# Design review: an antibody Fv against a Bacteroidota MmcQ/YjbR family DNA-binding protein

Target sequence (residues unprefixed): MITTETFRKLALSFPGTMEAPHFDRAAFKVINKRIFATMHEASSMVNIKLSPADQPVYCSFDDAAVYPVPNKWGQQGWTTFELKKIPEALALDALNTAYNDVFKKK

Starting Fv (heavy chain H: and light chain L:, each numbered sequentially): VH: QVQLVQSGAEVKKPGASVKVSCKASGYLSDLDYIHWVRQAPGQGLEWMGRIILELGLTKYAPRLQDRVTMTRDTSTSTVYMELSSLRSEDTAVYYCARTTFRPYGKWYWGQGTTVTVSS VL: DVVMTQSPLSLPVTLGQPASISCKSSQSLVSSNGKSRLNWFQQRPGQSPRRLIYERSNRDSGVPDRFSGSGSGTDFTLKISRVEAEDVGVYYCMQKTESQYTFGQGTRLEIK

Modelled complex:
């Protein structure tokens, strides 16, 4: 189980990361790069941008706690993590993967 | 080194329950599963379910979900598998095994616990 | 539920000769990332199981290179290029889905 406060701290712990408003969510991005995670504080749910290759690996942790975002966003690797149902170690692992993916060439 | 040490052999009558323990020496990661796999005499391996120690989250094989319960004690790094309403066909060696959700994660096995169900 | 079917169930082999074990699944094991969720395990007499192969063809550390895995979709093969005495035991394929695991019924490898 991980709190929204802890998730925010983890997301901002990576070099060059910033938080910005994004509709009814907090968004986390590398400065001058794309958003790699969002958080809906009221529901304690976060979305993390994973590659399509990595997404099923994280979903295999527990498919009730980690699952693709619906529609084409999920198909592109956006993945929902329920903070109340995952350990801090998983959130950090996924954030690290998503952060590093920001720097990969397309 | 990671070691999994299971409780000793059990003899039970039909209709009873059995609770087998599996204690991990060393560190258990929050990302690790403890699986239970059984093997009846002369038979193959049957996956029973798994538990995530830190969260207590379980998944059970559909054939056993009505009779199996997995619990944990994080303070002693111990997981338990309880099988109720025992039948003679539940006679088997019961293994615990540790791995992670990643495909390449190593598997570590307990020594096995023999459970005999006889009248 | 995914059913895993192995053949043969019994495999007598002469030392130094190759061995081949087949495993078929009732449905495709390919995940959305193109990887096959198929593992191979070895159980030597009187021992706990040991994984040999994960994701169809990747050997675990410490597994000799005489073991290799191959296949596609629903049909998988474990090969031992040259059987040694220590290879005696039962071999299981295992599928992994998001929610459950299923073993094949096993193939007993024996030295003639």
């Amino acid at each position: 189980m991980i709190t929204t406060e802890t998730f925010r701290k983890l997301a901002l712990s990576f070099p060059g990361t910033m938080e910005a408003p994004h509709f009814d969510r907090a968004a986390f991005k590398v400065i001058n790069k794309r958003i790699f995670a969002t958080m809906h504080e009221a529901s304690s749910m976060v979305n993390i941008k994973l590659s399509p290759a990595d997404q099923p690996v994280y979903c295999s942790f527990d498919d009730a706690a980690v699952y693709p975002v619906p529609n084409k966003w999920g198909q592109q690797g956006w993945t929902t993590f329920e903070l109340k149902k995952i350990p801090e170690a998983l959130a950090l692992d996924a954030l690290n993967t998503a952060y590093n993916d920001v720097f990969k060439k397309k | 080194q990671v070691q999994l040490v299971q409780s000793g052999a059990e003899v039970k009558k039909p209709g009873a329950s059995v609770k087998v323990s599996c204690k991990a020496s060393g560190y258990l990661s929050d990302l690790d599963y403890i699986h239970w796999v059984r093997q009846a005499p002369g038979q193959g391996l049957e996956w029973m379910g798994r538990i995530i120690l830190e969260l207590g989250l379980t998944k059970y094989a559909p054939r056993l979900q009505d009779r199996v319960t997995m619990t944990r004690d994080t303070s002693t790094s111990t997981v338990y598998m309880e099988l109720s309403s025992l039948r003679s066909e539940d006679t088997a060696v019961y293994y615990c095994a540790r791995t992670t959700f990643r495909p390449y994660g190593k598997w570590y096995w307990g020594q096995g616990t023999t459970v005999t169900v006889s009248s | 539920d995914v059913v895993m079917t192995q053949s043969p169930l019994s495999l007598p082999v002469t030392l130094g000769q190759p061995a081949s074990i087949s495993c078929k699944s009732s449905q495709s094991l390919v995940s959305s990332n193109g990887k096959s969720r198929l593992n191979w395990f070895q159980q030597r007499p009187g021992q706990s199981p040991r994984r040999l192969i994960y994701e169809r063809s990747n050997r675990d550390s410490g597994v000799p290179d005489r073991f290799s895995g191959s296949g596609s979709g629903t049909d998988f093969t474990l090969k031992i290029s040259r059987v040694e005495a220590e290879d005696v035991g039962v071999y299981y394929c295992m599928q992994k889905t998001e929610s459950q695991y299923t073993f094949g019924q096993g193939t007993r490898l024996e030295i003639k």

Every structure and binding outcome described here was predicted by computation, not measured.

## Design 1

H:L57->H and H:F101->W together made predicted binding far weaker than in the starting Fv, the initial reference. H:F101, in CDR-H3, had rested against target V57, Y58, F61 and L90, while H:L57, in CDR-H2, only grazed D62 and K85. Tryptophan may have been too large for that hydrophobic patch, but the variant could not be placed reliably, and neither mutation was tested alone.

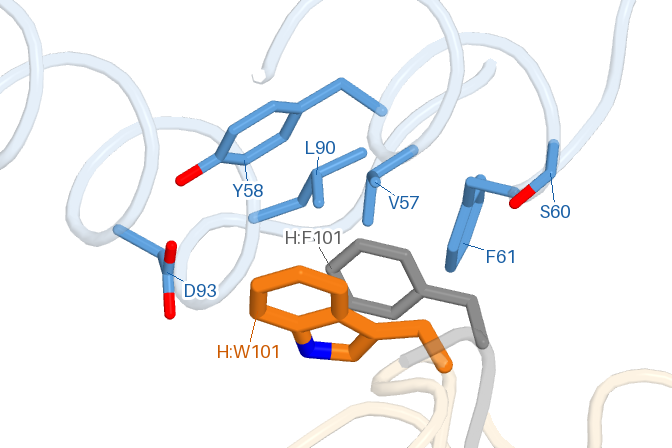
H:F101->W overlaid on the reference pose, with the old side chain gray, the new one orange and target residues including V57, Y58, F61 and L90 blue. Here and below, any dashes link polar atoms that lie close in one sampled model; the text counts only contacts that most of the models share.

## Design 2

The combination of H:Y33->A, L:S32->N and L:E98->H ranked lower than the reference. Alanine gave up the CDR-H1 tyrosine's packing against target F61 and its hydrogen bonds to the S60 and F61 backbone. That loss probably outweighed any relief from replacing L:E98, an acid near target D63, with a histidine that lay against it. L:N32 stayed peripheral.

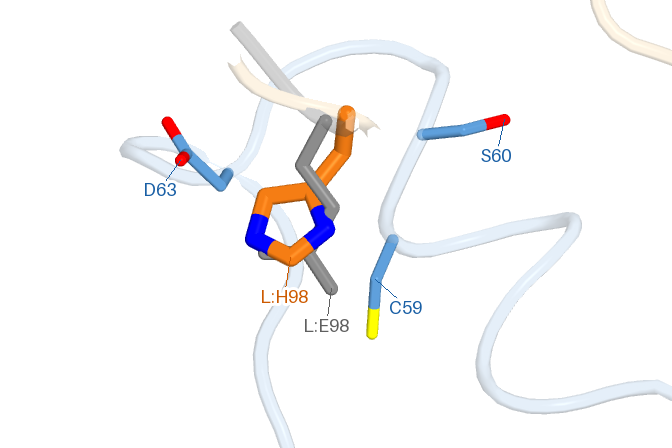
L:E98->H beside target C59, S60 and D63.

## Design 3

H:D30->M with L:R37->M gave a poorer predicted binder. Methionine extended the contact of H:30 from target P87 to A89, while L:37 had no stable partner before or after. These contacts did not explain the decline.

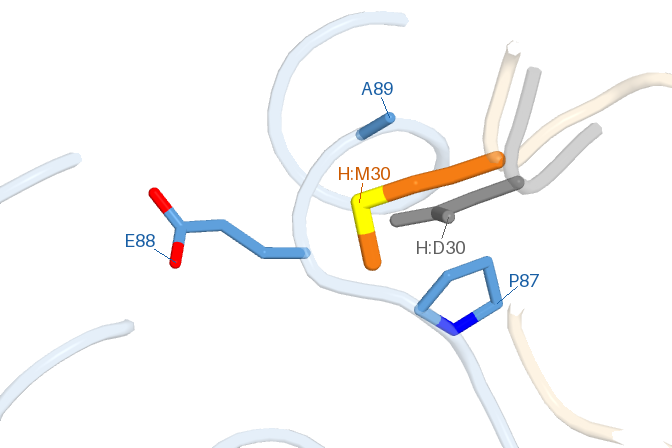
H:D30->M near target P87, E88 and A89.

## Design 4

Together, H:L55->Y, H:K59->N and L:E98->H were expected to reduce affinity. In CDR-H2, the tyrosine kept leucine's contact with target P87 but lost F61 and I86. The asparagine gave up a salt bridge to D63, which L:H98 again touched. The H:R50 salt bridge to D62 and hydrogen bonds to the S60 and A53 backbone also disappeared, suggesting a wider shift of the interface.

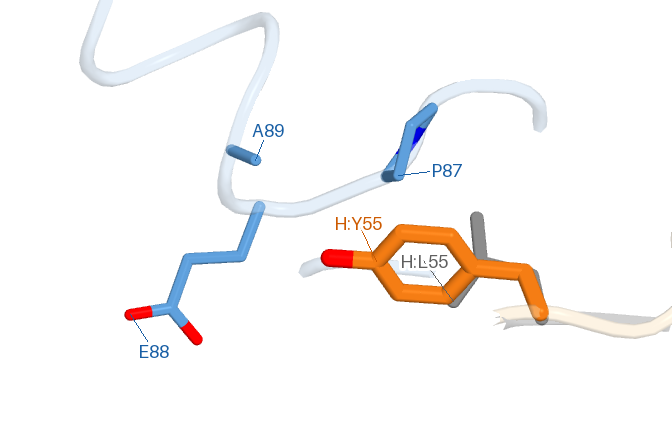
H:L55->Y near target P87, E88 and A89, with the old binder overlaid on the new pose.

## Design 5

L:S32->Y alone ranked far lower. The CDR-L1 serine had only brushed target P52 and P56. Tyrosine packed against P52, but neighboring L:N33 lost its contact with P56, and H:R50 its salt bridge to D62. A bulky ring at this edge may have displaced the Fv.

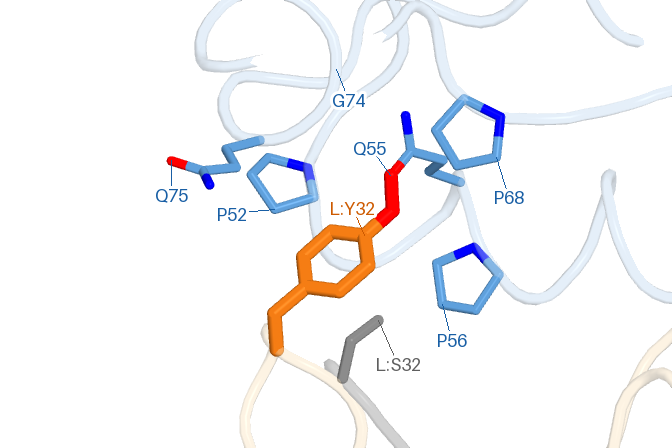
L:S32->Y with target P52, Q55, P56 and nearby residues.

## Design 6

With H:L57->R, predicted binding was stronger, and this design became the reference. Where leucine had hardly reached the target, arginine formed a salt bridge with D62 and lay against K85. H:R50 lost its own bridge to D62, but the new contacts apparently outweighed both that loss and the like charge of K85.

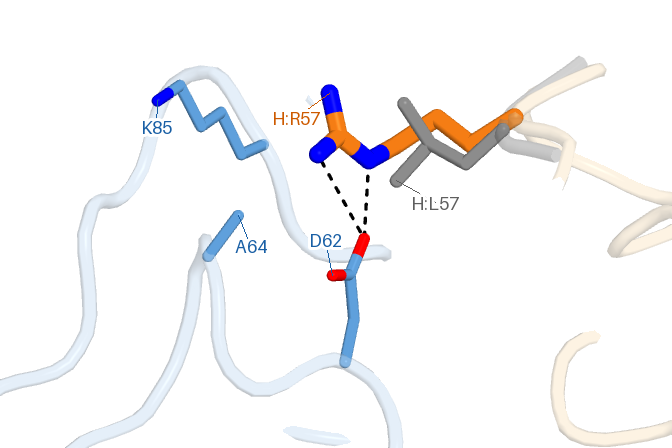
H:L57->R beside target D62, A64 and K85.

## Design 7

Adding H:Y33->K and L:R37->W produced a better predicted binder, and both were carried forward. Lysine preserved tyrosine's packing against target F61 and its hydrogen bonds to the S60 and F61 backbone, so these contacts needed no ring. In CDR-L1, tryptophan covered P56, V57 and S60, where arginine had only skimmed P56. H:R50 regained its bridge to D62, while H:L55 lost contact with F61. The added packing on the target helix plausibly helped, though neither mutation was isolated.

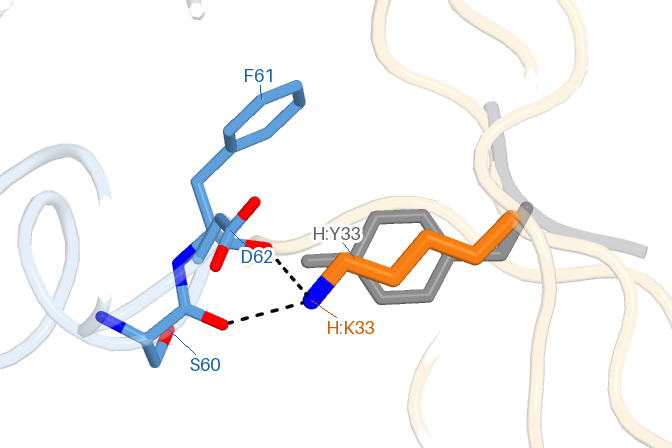
H:Y33->K alongside target S60, F61 and D62.

## Design 8

H:L55->T ranked higher and became the reference. Leucine had contacted target I86 and P87, whereas threonine kept only I86. However, H:E54 now met P87 and H:L31 packed against F61, so the smaller side chain may have let other residues settle closer.

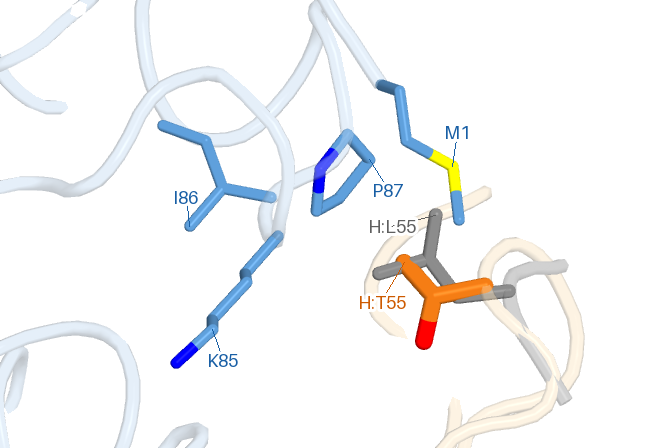
H:L55->T near target M1, K85, I86 and P87.

## Design 9

H:L53->P, H:G105->S and L:E98->H were jointly expected to enhance affinity, and all entered the reference. Neither heavy-chain position had a lasting target contact before or after. In CDR-L3, L:E98 had pressed against the like-charged target D63, while histidine made no stable contact. Relief of that repulsion was one plausible cause, and altered loop shape or flexibility in the heavy chain was another.

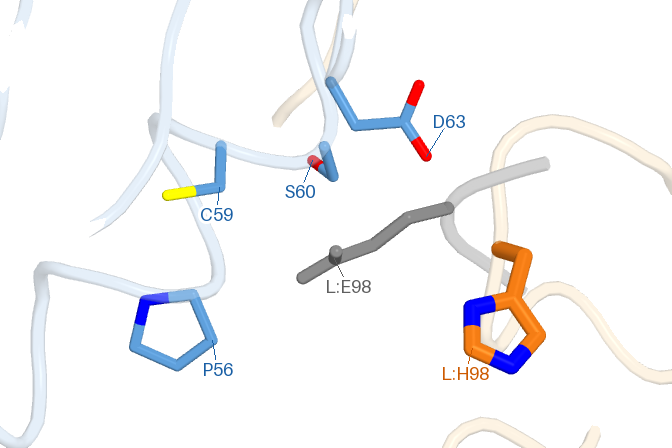
L:E98->H with target P56, C59, S60 and D63.

## Design 10

After H:D30->T and H:R57->K, predicted binding was far weaker. H:30 stayed marginal. Lysine kept the positive charge at H:57 but lost the salt bridge to target D62 and the packing against K85, and H:T55 came away from I86. Arginine's reach and broad guanidinium group probably mattered, although an effect of H:T30 could not be excluded.

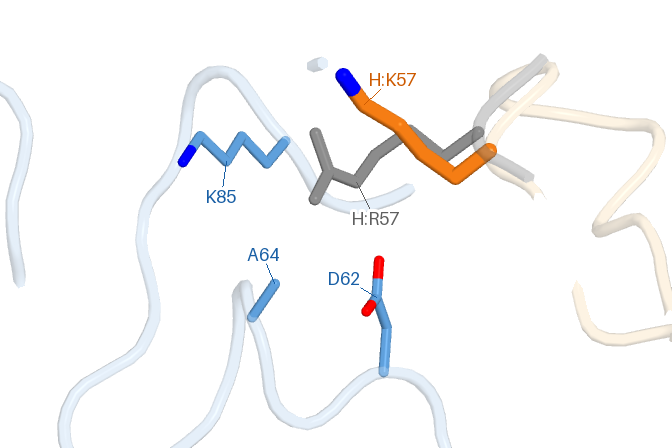
H:R57->K beside target D62, A64 and K85.

## Design 11

H:D30->M, H:R50->F and L:S99->Y made a far poorer predicted binder. Phenylalanine exchanged the salt bridge to target D62 for a glancing contact with F61, the likeliest cost among these mutations. L:Y99 lost serine's faint contact with D63, and H:T55 left I86. New packing by H:M30 against P87 and A89, and by H:R57 against D62, did not compensate.

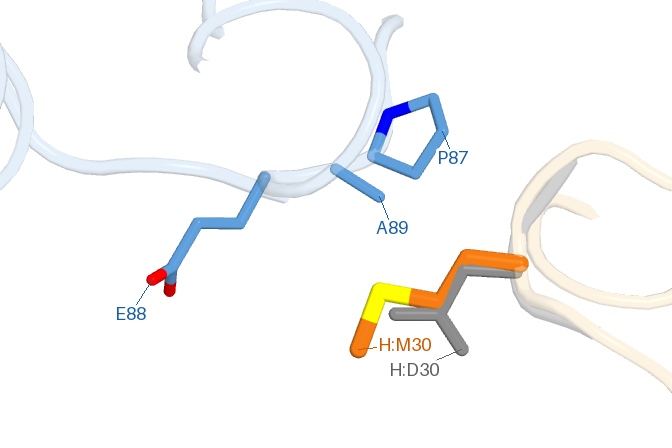
H:D30->M alongside target P87, E88 and A89.

## Design 12

L:S99->H left predicted binding about the same and was not kept. Serine and histidine both merely grazed target D63, consistent with a minor role for this CDR-L3 position.

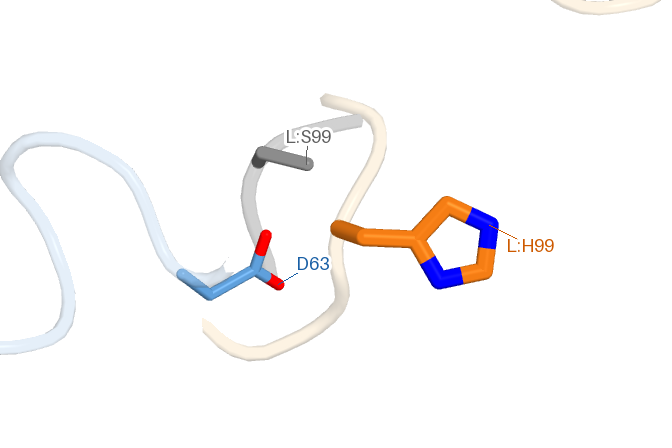
L:S99->H near target D63.

## Design 13

The design carrying H:I52->M, H:F101->L and the reversion L:W37->R ranked lower. Methionine retained contact with target F61 and D62. Leucine reached the same hydrophobic patch as phenylalanine but lacked its backbone hydrogen bond to S60. Arginine replaced tryptophan's broad packing with a hydrogen bond to the P56 backbone. H:E54 and H:T55 also lost P87 and I86, so the cost may have been spread over several sites.

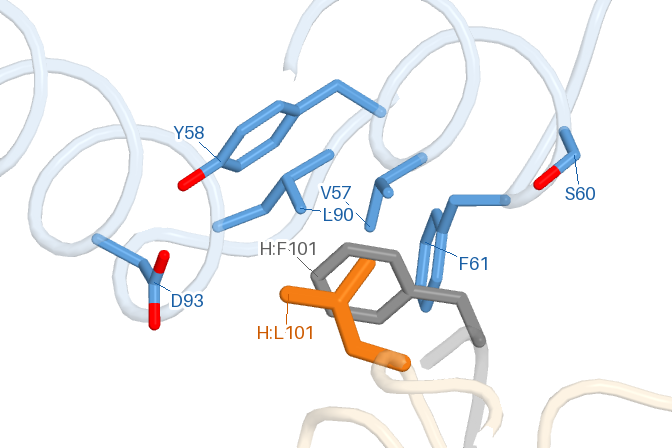
H:F101->L among target V57, Y58, S60, F61, L90 and D93.

## Design 14

By itself, H:I52->W was expected to reduce affinity greatly. Isoleucine had sat against target F61 and D62, whereas tryptophan contacted F61 and P87. H:T55 lost I86, and H:Y104 replaced H:P103 against V57. Such changes across CDR-H2 and CDR-H3 suggested that the ring was too large for this position.

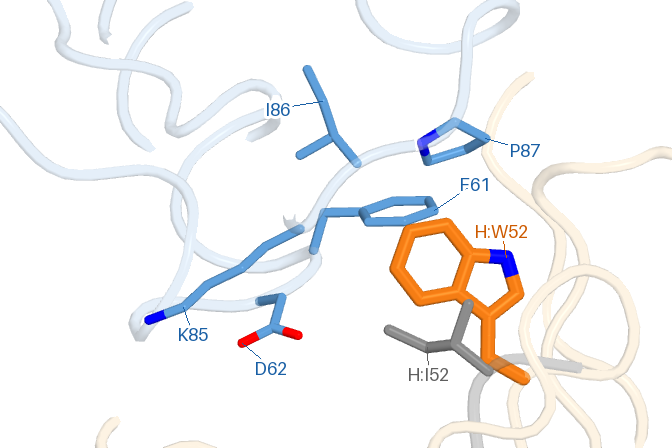
H:I52->W with target F61, D62, K85, I86 and P87.

## Design 15

H:E54->Y paired with H:F101->I weakened predicted binding. Tyrosine contacted target P87 as glutamate had. Isoleucine kept V57 and Y58 but lost F61, L90 and the backbone hydrogen bond to S60, and H:T55 again left I86. The shorter, branched side chain probably could not span the patch, though its effect was not separated from that of H:Y54.

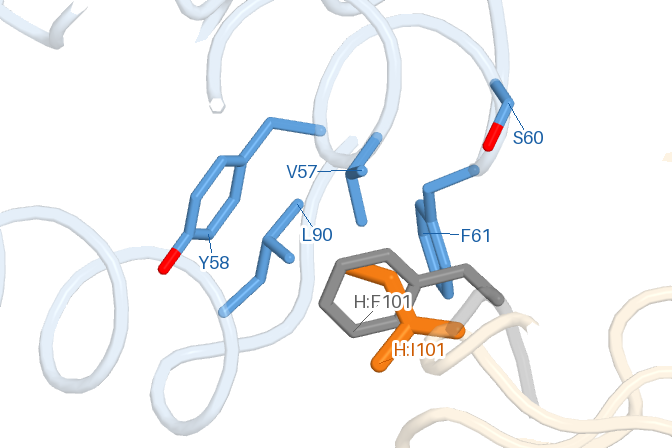
H:F101->I among target V57, Y58, S60, F61 and L90.

## Final design

Design 9 was the best overall and ranked far higher than the starting Fv, with a confidently predicted interface. It carried H:Y33->K, H:L53->P, H:L55->T, H:L57->R, H:G105->S, L:R37->W and L:E98->H.

Final sequence: VH: QVQLVQSGAEVKKPGASVKVSCKASGYLSDLDKIHWVRQAPGQGLEWMGRIIPETGRTKYAPRLQDRVTMTRDTSTSTVYMELSSLRSEDTAVYYCARTTFRPYSKWYWGQGTTVTVSS VL: DVVMTQSPLSLPVTLGQPASISCKSSQSLVSSNGKSWLNWFQQRPGQSPRRLIYERSNRDSGVPDRFSGSGSGTDFTLKISRVEAEDVGVYYCMQKTHSQYTFGQGTRLEIK

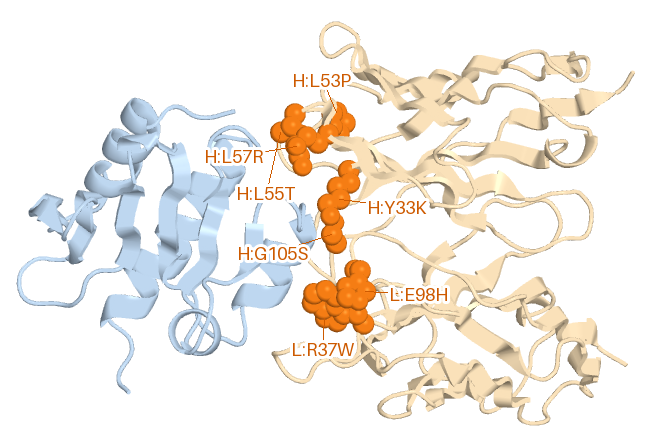
The final complex, with the target pale blue, the binder pale orange and side chains that differ from the start as orange spheres.

## What the predictions favored

The predictions favored a hydrophobic center around target F61, formed by H:L31, H:I52 and H:F101. Phenylalanine at H:101 spanned V57, Y58, F61 and L90. Designs with tryptophan, leucine or isoleucine there all ranked lower, though each carried other mutations. H:33 appeared to need a long hydrogen-bond donor for the S60 and F61 backbone, which lysine and tyrosine both supplied. On the light chain, tryptophan at L:37 covered P56, V57 and S60, while L:N33 hydrogen-bonded to the A53 backbone.

Around this center, the target's acids were met by arginines: H:R50 and H:R57 at D62, and H:R102, which was never varied, at D93. Arginine at H:57 and the small threonine at H:55, against I86, were the only individually demonstrated gains in predicted binding. Removing the acid at L:98 near D63 was chemically reasonable, but histidine there appeared in both higher- and lower-ranked combinations.

The predictions argued most clearly against large aromatics at H:52 and L:32. Combinations that replaced either arginine at D62, or changed H:D30, also fared poorly. Every lower-ranked design made from the final reference lost the contact between H:T55 and I86, suggesting that a new side chain should be judged by the neighboring contacts it preserves as well as those it adds.